The target was a DUF1934 domain-containing protein from unclassified Candidatus Epulonipiscium.

Target sequence: MDNIKLHIKEIQSYEDFQNETKYTVNAKMGKKDKTVFIRYEHEGIKVNIKVKNEKIEISQEENGISKNILIFIENKPWQYRLYTEVGNIDIKISTQKIEYSYEPLHLYLKYDVLMNEKKISTNEYHYNLDL

Starting minibinder sequence: MLEEKKDEIFEELIKGIAKDKDVDAYVKKLLKKVGGEVDEEVIKELKKLLKEAKKKKSSPFYYYQNFAPYFDEFIKILKKAK

All structures and binding outcomes described here were predicted computationally rather than measured.

## Round 1

The binder variant with glutamate 11 to aspartate and phenylalanine 61 to lysine looked worse in the predictions than the starting design. The shorter Asp11 lost the salt bridge to target Lys118. Lys61 paired with target Glu10 but gave up the ring's contacts with target Ile58 and Leu109. Either loss could have contributed.

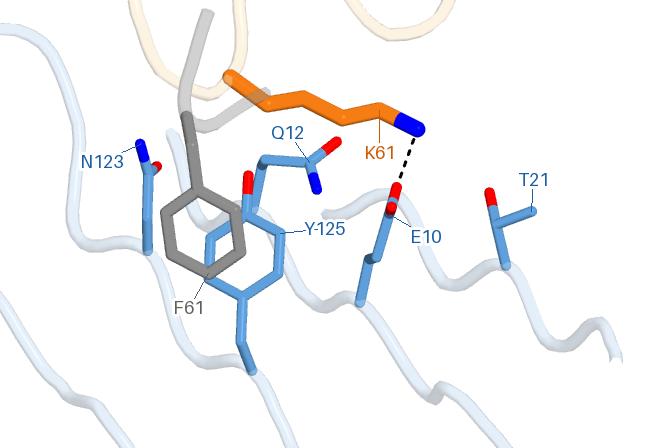
Phenylalanine 61 to lysine near target Glu10 and Tyr125, with the old binder overlaid on the new pose (old side chain gray, new orange, target residues blue). The close-ups each come from a single predicted structure, whose polar contacts are dashed; the text follows the consensus of the predictions, so the two can differ.

## Round 2

With aspartate 7 to glutamate and tyrosine 63 to glutamine present, the binder's hold was predicted to tighten. Glu7 stayed against target Met115 but lost a hydrogen bond to target Asn116, and neither residue at position 63 made steady contact. These local changes did not explain the gain, although binder Lys76 acquired a salt bridge to target Glu85. This variant became the working design.

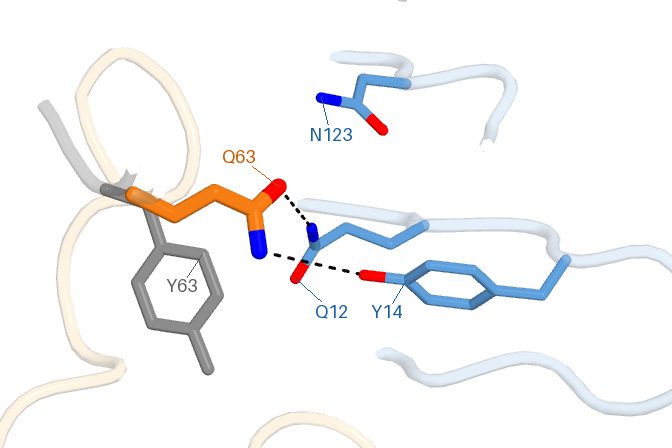
Tyrosine 63 to glutamine, with target Gln12, Tyr14 and Asn123.

## Round 3

Once phenylalanine 61 to tyrosine and tyrosine 64 to asparagine were introduced, modelled binding became weaker than that of the working design. Tyr61 kept target Ile58 but lost target Tyr125. The small, polar Asn64 touched target Tyr80 in place of Ile91 and Val113, probably leaving those nonpolar residues less well covered.

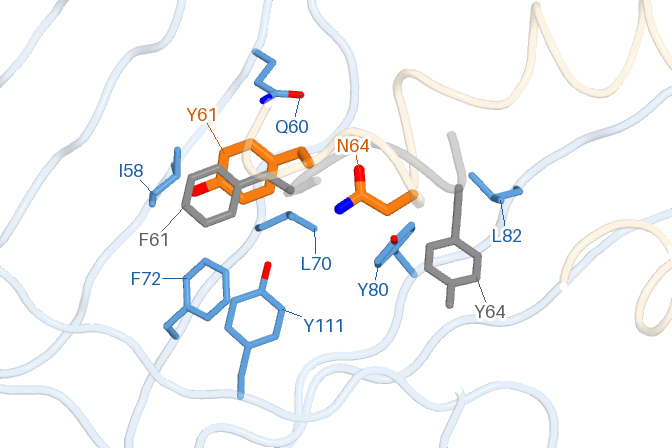
Phenylalanine 61 to tyrosine and tyrosine 64 to asparagine, with target Ile58, Gln60 and Tyr80.

## Round 4

Following lysine 6 to glutamate and phenylalanine 10 to tyrosine, the complex showed impaired predicted binding. Lys6 had lain along the target from Val86 to Ile89, whereas Glu6 reached only Val86. Tyr10 lost target Leu82, perhaps because its hydroxyl suited this hydrophobic patch poorly.

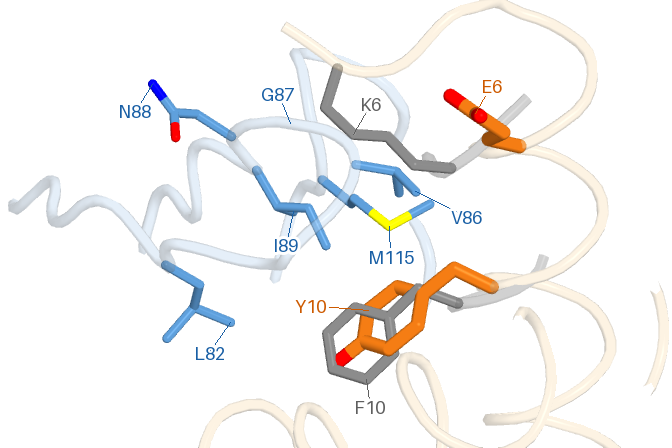
Phenylalanine 10 to tyrosine and lysine 6 to glutamate, with target Leu82, Val86 and Ile89.

## Round 5

For phenylalanine 10 to glycine and aspartate 20 to tyrosine, the model indicated greatly impaired binding. Removing the ring abolished contact with target Leu82 and Ile89 and left Met115 only grazed. This seemed the likelier cause, since binder position 20 had little contact before or after.

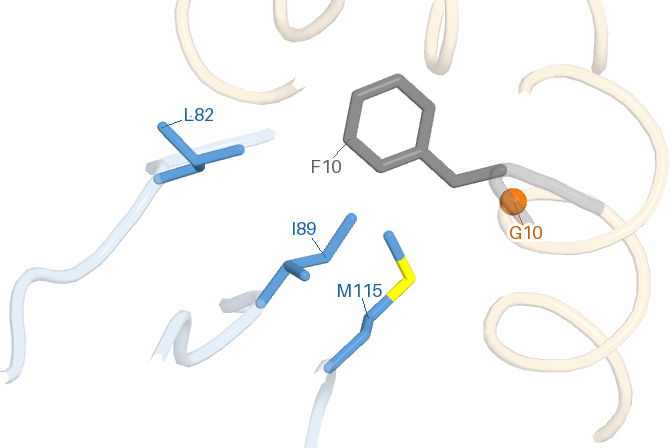
Phenylalanine 10 to glycine, with target Leu82, Ile89 and Met115.

## Round 6

The variant with glutamate 3 to alanine and glutamate 7 to proline was modelled as a worse binder than the working design. Ala3 no longer reached target Val86. Pro7 still met target Met115, but proline lacks a backbone amide hydrogen and may have disturbed the binder's first helix.

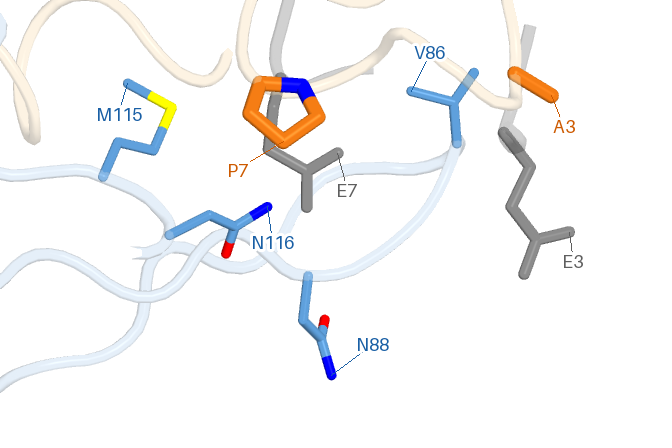
Glutamate 7 to proline and glutamate 3 to alanine, with target Val86, Met115 and Asn116.

## Round 7

With proline 60 to arginine and tyrosine 64 to leucine in place, the binder's grip was expected to tighten. Pro60 had only brushed the target, whereas the long, cationic Arg60 formed a salt bridge with target Glu10, lay against Gln12 and hydrogen-bonded to Thr21. Leu64 preserved nonpolar contact, keeping target Ile91 and exchanging Val113 for Ile120. The arginine's contacts offered a plausible explanation, but neither substitution was tested alone. Both entered the working design.

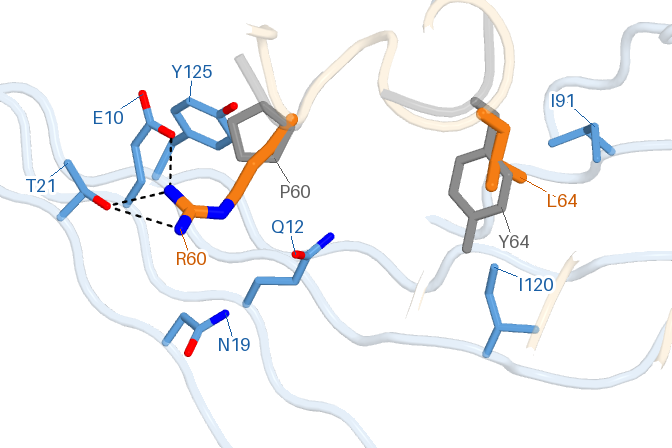
Proline 60 to arginine and tyrosine 64 to leucine, with target Glu10, Thr21, Ile91 and Ile120.

## Round 8

Once valine 34 to threonine and phenylalanine 61 to proline were introduced, predicted binding weakened. In the working design, Phe61 nestled among target Ile58, Phe72, Leu109, Tyr111 and Tyr125, its backbone hydrogen-bonded to Tyr125. Pro61 touched only target Gln12. Binder position 34 made no steady contact either way, pointing to the vacated hydrophobic cluster as the likelier cause.

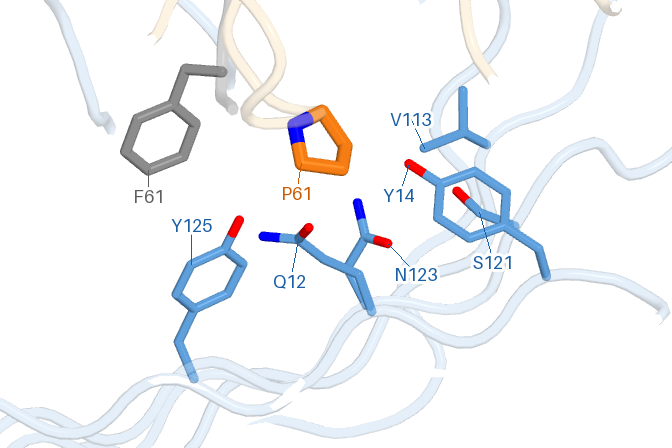
Phenylalanine 61 to proline near target Gln12 and Tyr125, with the old binder overlaid on the new pose.

## Round 9

Following lysine 57 to asparagine and lysine 76 to arginine, computed binding declined. Neutral Asn57 replaced the salt bridge to target Glu43 with a backbone hydrogen bond, and Arg76 lost touch with target Glu85. Binder Arg60 also lost its bridge to target Glu10, suggesting poorer charge pairing overall.

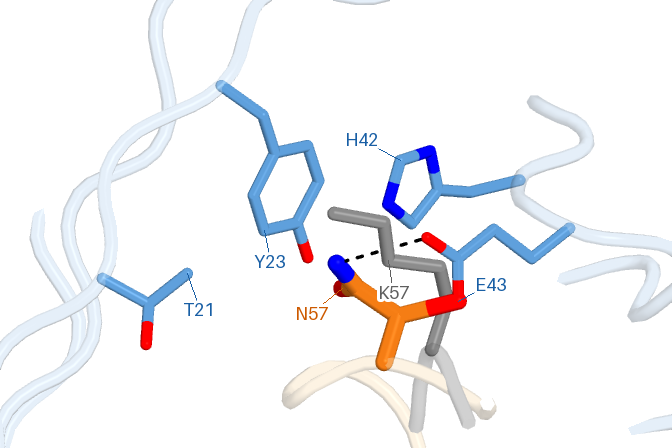
Lysine 57 to asparagine near target His42 and Glu43, with the old binder overlaid on the new pose.

## Round 10

Model output for alanine 18 to lysine and serine 59 to asparagine indicated impaired binding. Lys18 stayed against target Tyr14 and Phe17 and bonded to Gln12, but lost alanine's backbone hydrogen bond to target Asn19. Asn59 gave up serine's hydrogen bond to target Gln60. The new contacts apparently did not compensate.

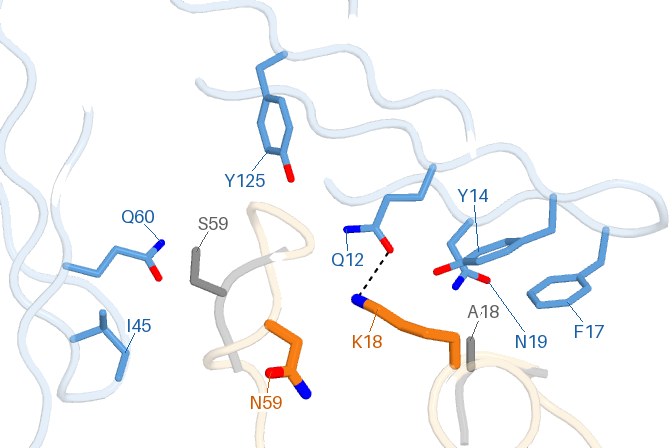
Alanine 18 to lysine and serine 59 to asparagine, with target Gln12, Asn19 and Gln60.

## Round 11

The variant with glutamate 7 to leucine and phenylalanine 10 to glutamine looked far worse in the predictions than the working design. Glu7 had contacted target Ile89 and Met115 and hydrogen-bonded to Asn116, which Leu7 merely skimmed. Gln10 bonded to target Asn116 but lost Leu82, suggesting that a polar amide could not replace the ring.

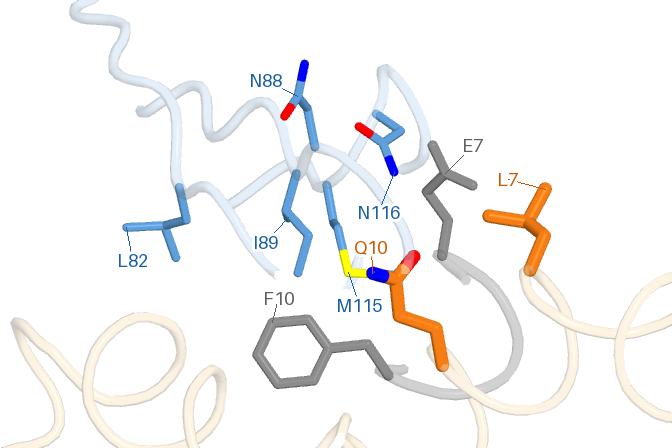
Phenylalanine 10 to glutamine and glutamate 7 to leucine, with target Leu82, Met115 and Asn116.

## Round 12

With alanine 18 to phenylalanine and lysine 76 to serine present, the binder's hold was predicted to loosen. Phe18 reached target Gln12 but lost Phe17 and the backbone bond to Asn19, while Ser76 fell short of target Glu85. The binder also shifted on the target, possibly to accommodate the ring.

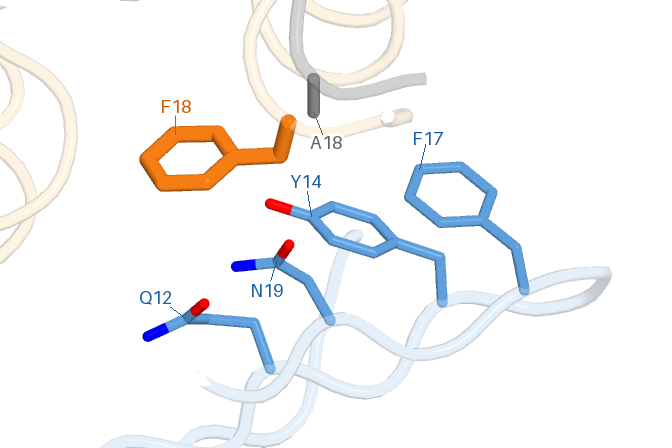
Alanine 18 to phenylalanine, with target Tyr14, Phe17 and Asn19.

## Round 13

Once alanine 18 to isoleucine and glutamine 65 to asparagine were introduced, modelled binding became much weaker. Ile18 touched target Tyr14, Phe17 and Asn19 but, like the earlier bulky replacements, lacked the backbone bond. The shorter Asn65 lost its hydrogen bond to target Asn68. The pose moved and binder Arg60 lost its bridge to target Glu10, suggesting that the disruption had spread.

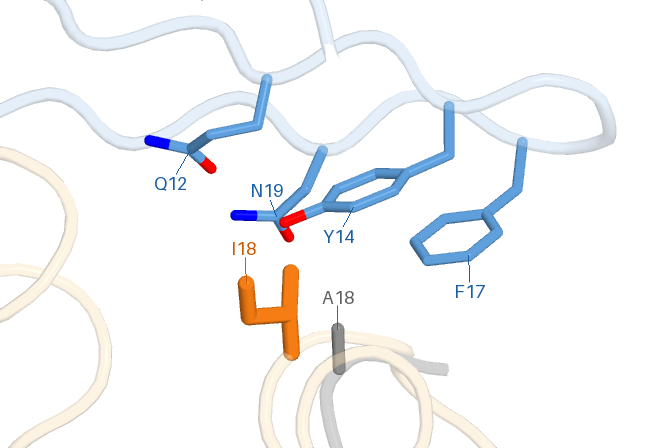
Alanine 18 to isoleucine, with target Tyr14, Phe17 and Asn19.

## Round 14

Following phenylalanine 10 to isoleucine and serine 58 to threonine, the complex showed poorer predicted binding. Ile10 retained target Met115 but lost Leu82 and Ile89, while binder position 58 still only grazed target Ile45. The branched side chain probably lacked the ring's reach.

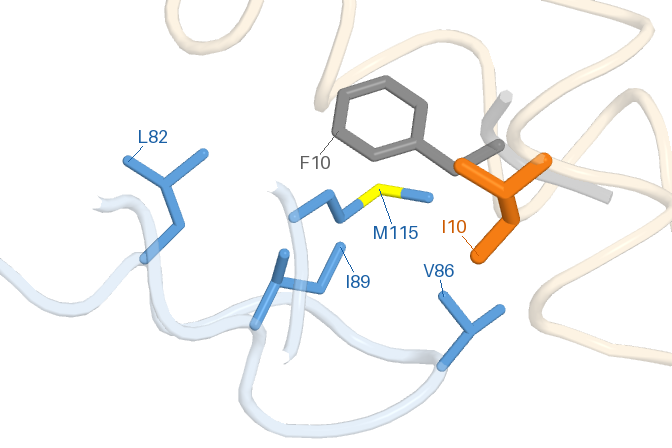
Phenylalanine 10 to isoleucine, with target Leu82, Ile89 and Met115.

## Round 15

For leucine 2 to valine and phenylalanine 10 to leucine, the model returned severely impaired binding. Val2 lost a marginal contact with target Val86. Leu10 kept target Ile89 and Met115 but missed Leu82, and binder Lys19 lost its salt bridge to target Asp16. Hydrophobicity alone seemed insufficient at position 10, although the contacts did not explain so large a decline.

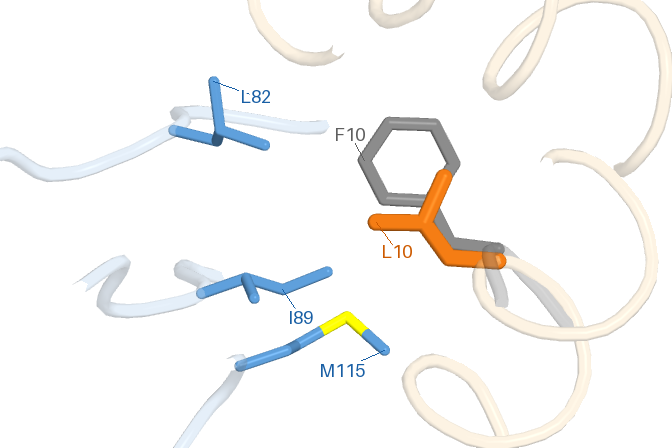
Phenylalanine 10 to leucine, with target Leu82, Ile89 and Met115.

## Round 16

The variant with lysine 57 to tyrosine and phenylalanine 61 to serine was predicted to bind less well than the working design. Tyr57 traded the salt bridge to target Glu43 for contact with Ile45. The small, polar Ser61 largely abandoned the target's hydrophobic cluster, and the pose shifted, consistent with loss of an anchor.

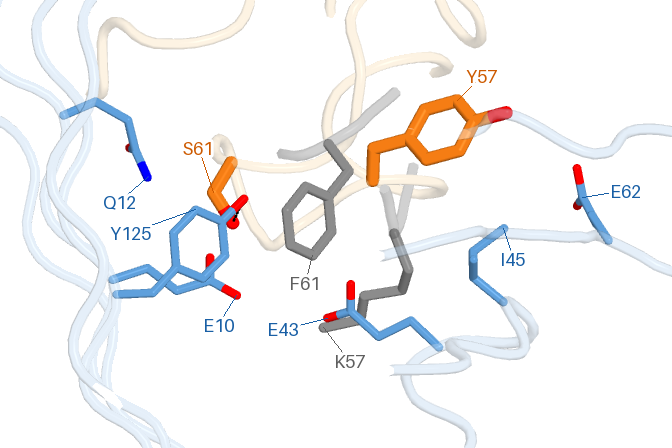
Phenylalanine 61 to serine and lysine 57 to tyrosine near target Glu43, Ile45 and Tyr125, with the old binder overlaid on the new pose.

## Round 17

With glutamate 11 to tryptophan and aspartate 72 to asparagine in place, the binder's grip was expected to loosen. Trp11 lay against target Lys118 and Ile120 but could not form glutamate's salt bridge to Lys118. Asn72 kept its contacts while removing a negative charge beside target Glu85. Any benefit was apparently outweighed by the lost bridge.

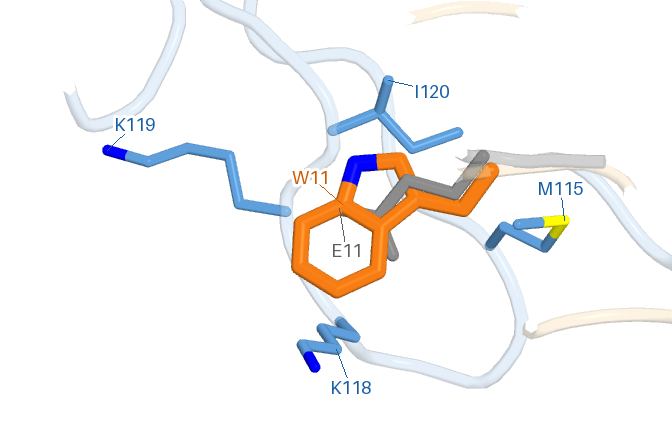
Glutamate 11 to tryptophan, with target Lys118 and Ile120.

## Final design and target preferences

The best predicted binder came from round 7. It carried aspartate 7 to glutamate, proline 60 to arginine, tyrosine 63 to glutamine and tyrosine 64 to leucine, and its interface was modelled with confidence.

Final sequence: MLEEKKEEIFEELIKGIAKDKDVDAYVKKLLKKVGGEVDEEVIKELKKLLKEAKKKKSSRFYQLQNFAPYFDEFIKILKKAK

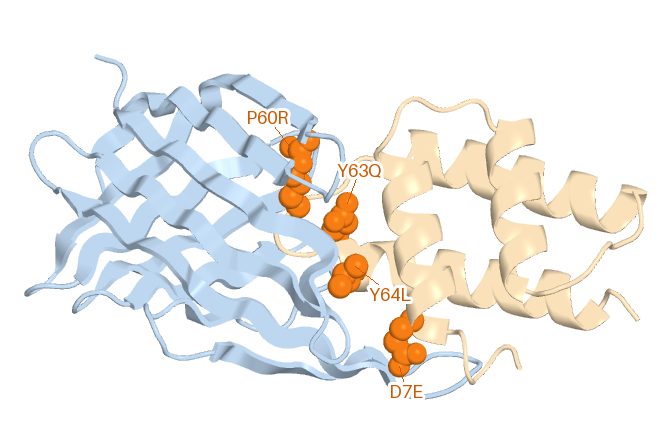
The final complex, with the target pale blue, the binder pale orange and side chains that differ from the start as orange spheres.

Because substitutions came in pairs, preferences at single positions remained inferences. The predictions favored phenylalanine at binder position 10, against target Leu82, Ile89 and Met115, and at position 61, among target Ile58, Phe72, Leu109, Tyr111 and Tyr125. Every variant replacing either ring fared worse, even with tyrosine.

Around these anchors, they favored complementary charges: binder Arg60 with target Glu10, binder Lys57 with target Glu43, and binder Glu11 with target Lys118. They also favored a nonpolar leucine at binder position 64, beside target Ile91, and a small alanine at position 18, which kept its backbone bond to target Asn19. They argued against bulk at position 18, proline at position 7, an acidic residue at position 6, a small polar residue at position 64, and shortening or neutralizing the salt-bridging side chains.